# A minibinder for a putative pre-16S rRNA nuclease

The target is a putative pre-16S rRNA nuclease from Gammaproteobacteria.

Target sequence: MNNYFLLGIDYGQKKSGLAIGQSITKSCRPLKIIYNNLLDEIEATVLEWDIKIIIIGYPEYKKEGKIQKKIKLLSEEIKTRINNQIKIILHNEALTSEMAKSKFKEMRNKGLTKKKLSDYDDISASIILQSWVNENIID

Starting binder: QHLSDEERRKRLRHLIIELRFELRMLDYEERRGKGGPDDPATRRAAKETIRALIDIAEELLEAAQ

The predicted pose of the binder on its target:
């Protein structure tokens, strides 16, 4: 069974979070928060880690809105820009904000991060990614 | 719970893979200058500890065959 890396994305108009995960252990880690040049940063990350799958958080509503259209546009831009066979999956993120806050508090209590509570987009991305790998990567 | 020899070897392999992931994350954060507030000596000691744990886990895996 071959290990591979996955990229989690919590997209936002002002800032986005990136997370990295691996398939064999299913461990997912926050990677960084992106304020500018999101597509460039995604491309650099894909190349550095040899990412095979990208999981983008996707809020599901009855009617498609502005944010969903931007996420779909981002998906198209990644495929156009990146010259490898990358699988891109839009994953429902209904409760990620509260889960990110809970995970952040846990990490601070264990001394694993000194980030301020207001800067948790990469933690949110890791929760989105962890949800997908737990559901879809079978031991 | 009782663990088979195969399950113990699987857990040791997963531990090694996870420790290598942690080491790669520390190297990545160091290159970017974005590591936590830890000083360089603390980060160096963490990497040395992880390398030692990998060595021990590999020895245990070899002995379990």

Every structure, gain, loss and neutral effect described here is computed rather than measured.

## The binder's first helix and adjoining loop

Q: Is R32->K in the binder predicted to help or harm the complex?

A: Neither. Binder R32 rests against target K32, bringing two positive charges together. Lysine makes no lasting contact, and binder M25 loses touch with target I20. The starting binder remains the best design so far.

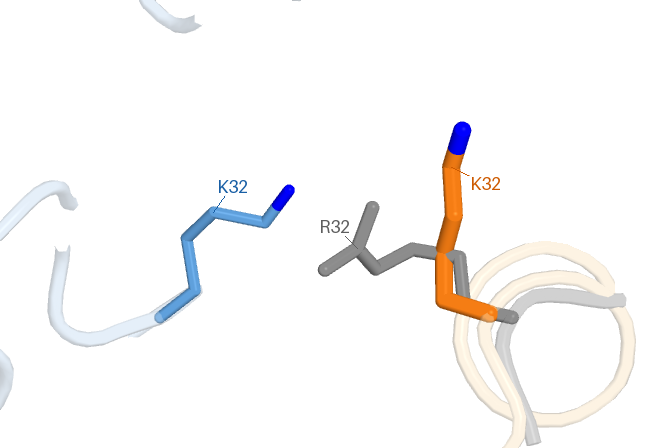
R32->K near target K32, with the old side chain gray, the new one orange and target residues blue. In every panel, a dashed line is a polar contact in that particular model; the text goes by what most predictions agree on, which may be fewer bonds.

Q: What does M25->H do to the complex's predicted strength?

A: It weakens it greatly. Binder M25 lies against target I20, L31 and W49, a hydrophobic patch that probably suits a polar ring poorly. The variant cannot be placed reliably on the target.

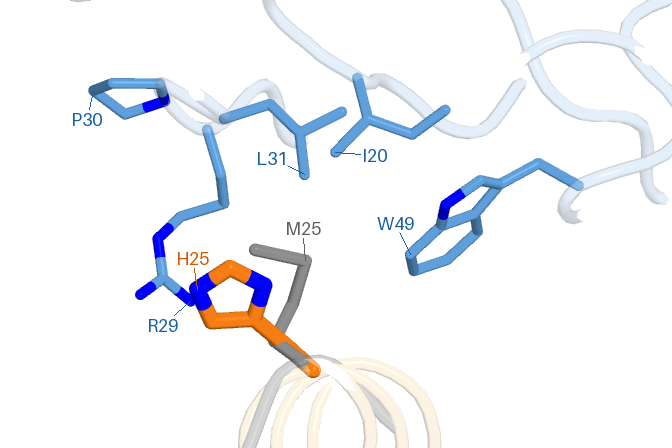
M25->H overlaid on the earlier pose, near target I20, L31 and W49.

Q: How does F21->I + Y28->V alter modelled recognition of the target?

A: Recognition worsens sharply. Binder F21 nestles among target F5, I20, Q22, R29 and W49, while binder Y28 covers target L31, E48 and W49. Smaller, branched side chains may leave these surfaces bare, and no dependable arrangement emerges.

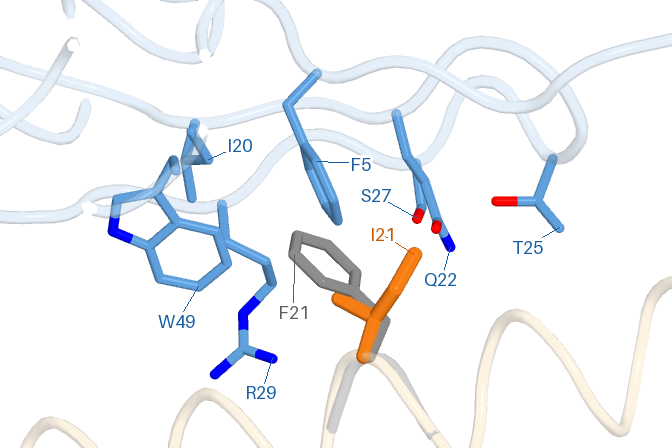
F21->I overlaid on the earlier pose, near target F5, I20 and W49.

Q: With P37->E, is the binder expected to hold on more firmly?

A: No, about as firmly. Neither proline nor glutamate keeps a contact with the target from this loop position, and the replacement is not kept.

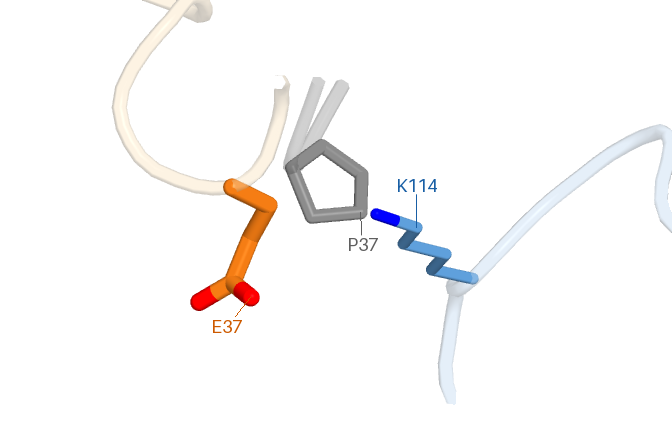
P37->E with target K114.

## The face opposite target Q22 and W49

Q: Is F21->L + M25->F + Y28->H predicted to be harmful or helpful?

A: Very harmful. All three original side chains touch target W49. Shrinking one, enlarging another and making the third more polar plausibly spoils the fit, though the binder's uncertain placement hides which matters most.

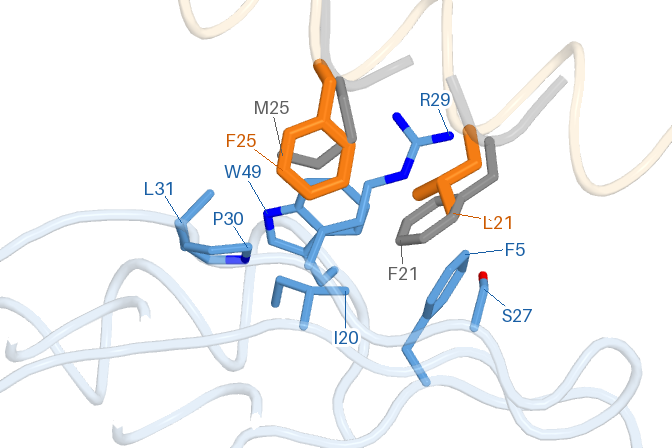
F21->L + M25->F near target I20, L31 and W49.

Q: What does K10->N + F21->E + R24->I do to predicted binding strength?

A: It lowers it steeply, leaving no convincing complex. Binder K10 has no regular partner, but binder R24 lies on target W49 and hydrogen-bonds to the backbone of target E48. Isoleucine's side chain cannot make that bond, and glutamate at 21 would bring charge into a largely hydrophobic site.

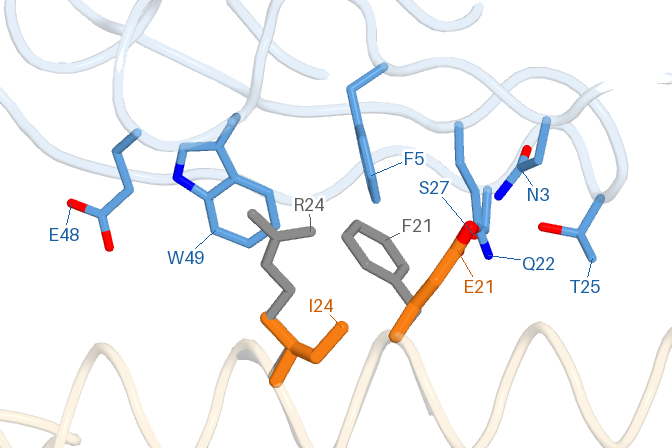
F21->E + R24->I overlaid on the earlier pose, near target F5, E48 and W49.

Q: How does I17->H + E22->Q change recognition in the model?

A: It becomes much poorer. Binder I17 touches target I24 and T25, and binder E22 forms a salt bridge with target R29. The pair gives up hydrophobic surface and a charge, and either loss could explain why the binder finds no clear position.

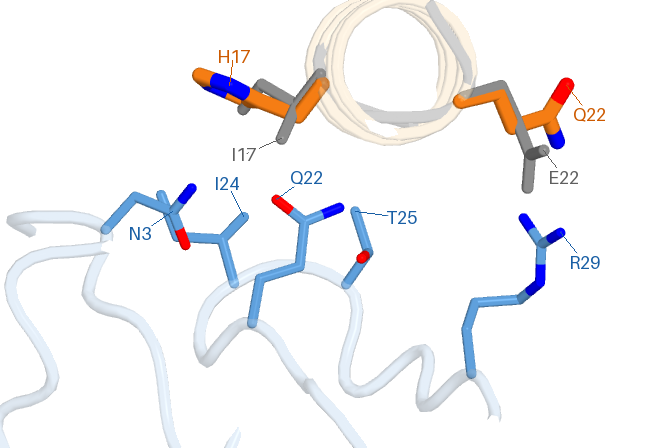
I17->H + E22->Q overlaid on the earlier pose, near target I24, T25 and R29.

Q: Would F21->Y + R31->Q + R32->I give a firmer predicted grip?

A: No, a looser one. Glutamine cannot reproduce binder R31's salt bridge to target E48, and tyrosine's hydroxyl may crowd the site F21 fills. Isoleucine removes the charge beside target K32, but without a trustworthy structure these effects stay entangled.

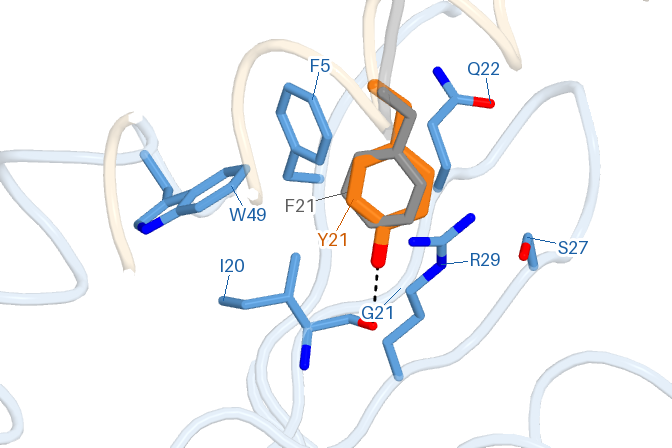
F21->Y among target F5, I20, Q22 and W49.

## Around target E48, Q22 and R29

Q: Does R32->H help or harm the modelled complex?

A: It helps. Instead of sitting beside the like-charged target K32, the binder residue now hydrogen-bonds to target E48. Binder M25 also gains contact with target R29. Since lysine left target K32 without benefit, the new bond is a likely contributor. This becomes the best design so far.

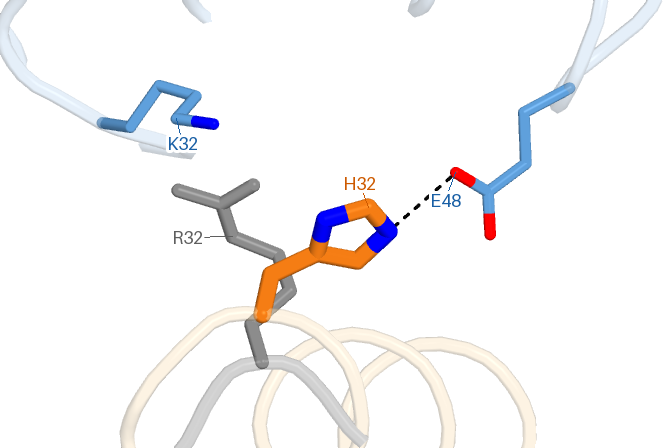
R32->H with target K32 and E48.

Q: What does E18->P + Y28->I do to the computed strength of the complex?

A: It reduces it severely, and the binder's position becomes unclear. Binder E18 hydrogen-bonds to target Q22, T25 and S27. Proline cannot do so and tends to distort helices, while isoleucine removes the ring lying on target L31 and W49.

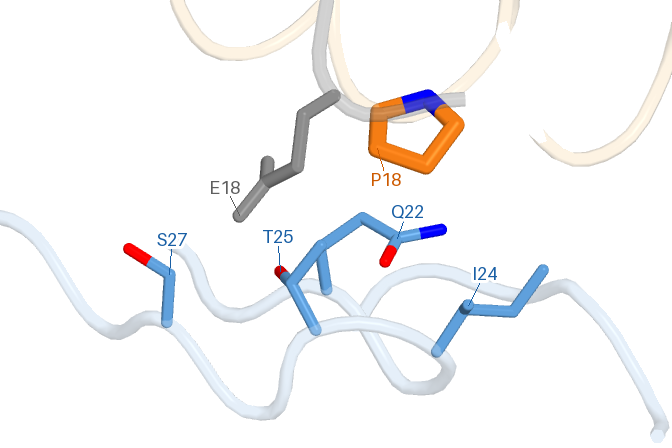
E18->P near target Q22, T25 and S27.

Q: How does I17->Y + E22->N + M25->V affect predicted recognition?

A: Recognition improves. Binder Y17 keeps the contact with target I24, trades T25 for N3, and adds a backbone hydrogen bond with Q22. Binder N22 holds target R29 by a hydrogen bond instead of a salt bridge. Binder V25 touches only target R29, giving up methionine's hydrophobic contacts.

Elsewhere, binder F21 reaches target G21, and binder K34 forms a salt bridge with target D122. No replacement can be credited alone, and all three join the best design so far.

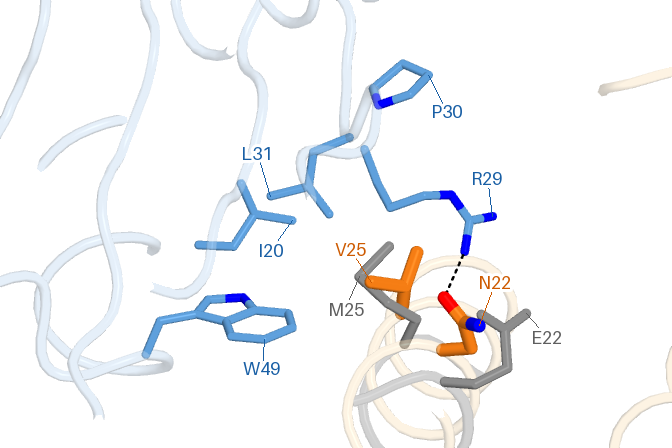
M25->V + E22->N near target R29, L31 and W49.

Q: With H14->Q + R24->Y, should the modelled binder hold on more firmly?

A: No, far less firmly, and it has no reliable placement. Binder H14 only grazes target I24 and T25, so suspicion falls more on losing binder R24, with its bond to target E48's backbone and its contact with W49.

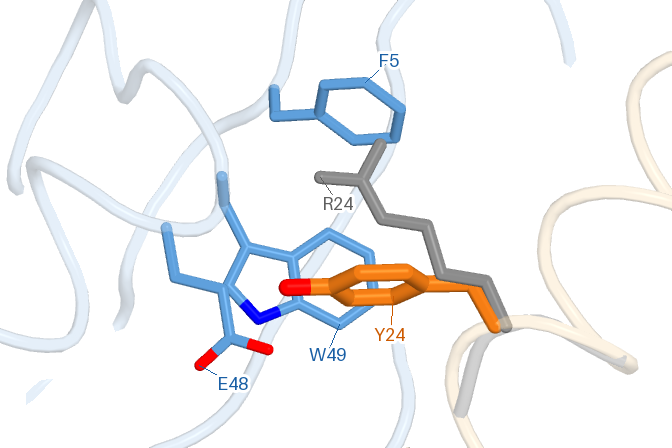
R24->Y overlaid on the earlier pose, near target E48 and W49.

Q: Is N22->D computed to be helpful or harmful?

A: It is roughly neutral. Aspartate turns the hydrogen bond with target R29 into a salt bridge, suggesting that either kind of pairing serves. Binder N22 stays.

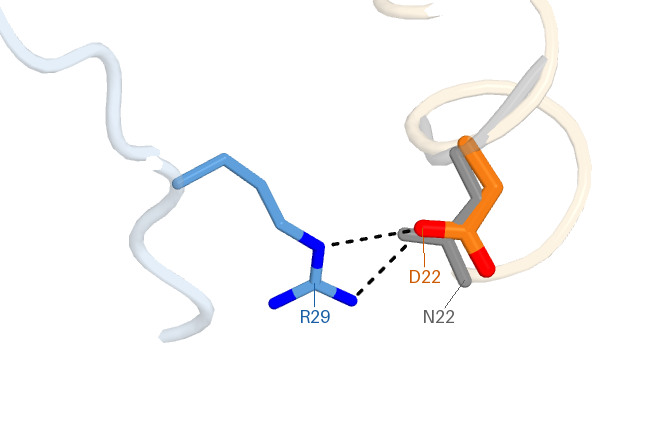
N22->D with target R29.

## Along the helix from target K32 to I24

Q: What does Y28->F + K34->N do to predicted affinity?

A: Nothing notable, so neither is kept. Phenylalanine preserves tyrosine's contacts with target L31, K32, E48 and W49, suggesting the hydroxyl is dispensable. Binder N34 settles against target K32, shedding both lysine's salt bridge to target D122 and its unfavorable closeness to target K115.

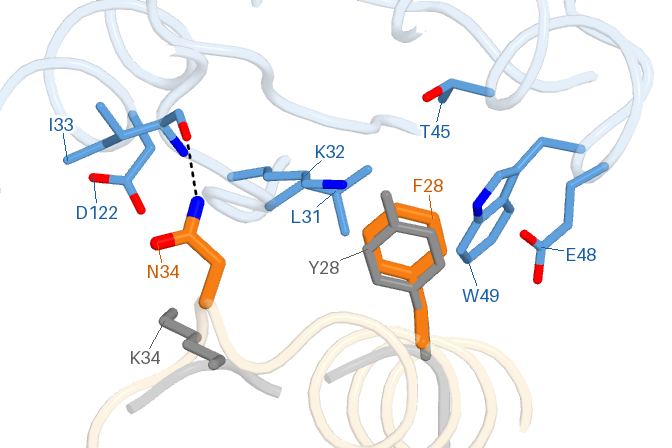
Y28->F + K34->N near target L31, K32, W49 and D122.

Q: How does H14->L + K34->L alter computed recognition?

A: It improves it. Where histidine made only glancing contact, binder L14 lies against target M1 and I24, and binder K10 now meets M1 too. Binder L34 exchanges lysine's charged neighbours for contact with target K32. Added hydrophobic contact may explain the gain, though neither leucine is tested alone. Both enter the best design so far.

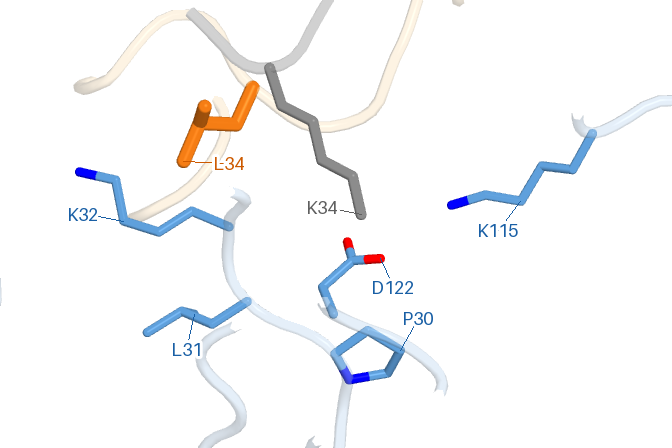
K34->L near target K32, K115 and D122.

Q: Would F21->L + R24->W tighten the predicted hold?

A: No, it loosens it drastically, with no credible arrangement. Leucine probably cannot fill F21's site among target F5, I20 and W49, and tryptophan may be unable to mimic arginine's bond to the backbone of target E48.

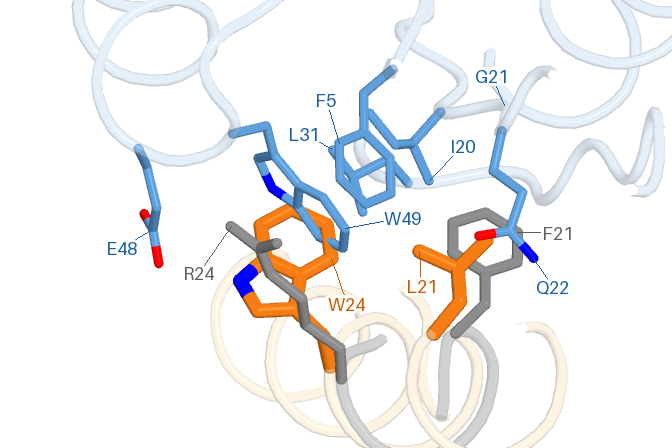
F21->L + R24->W overlaid on the earlier pose, near target F5, E48 and W49.

## The whole interface

The best design overall carries H14->L + I17->Y + E22->N + M25->V + R32->H + K34->L. It has a confidently modelled interface and is predicted to bind far better than the starting binder.

Final binder: QHLSDEERRKRLRLLIYELRFNLRVLDYEERHGLGGPDDPATRRAAKETIRALIDIAEELLEAAQ

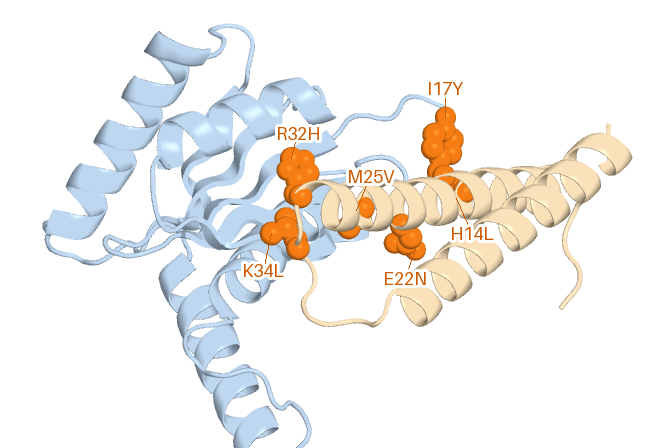
The final complex, with the target pale blue, the binder pale orange and side chains that differ from the start as orange spheres.

The predictions favor a helix that surrounds target W49 with binder F21, R24, a nonpolar residue at 25 (methionine or valine), and tyrosine or phenylalanine at 28. Polar contacts flank this core: binder E18 pairs with target T25 and S27, asparagine or aspartate at 22 with target R29, and binder R31 and H32 with target E48. Toward the ends, the models favor binder L14 and Y17 against target M1 and I24, and binder L34 against target K32.

The clearest thing to avoid is histidine at binder position 25. Replacing binder F21, R24, E18 or R31, or putting valine, isoleucine or histidine at 28, also looks risky, although each was tried only alongside other replacements.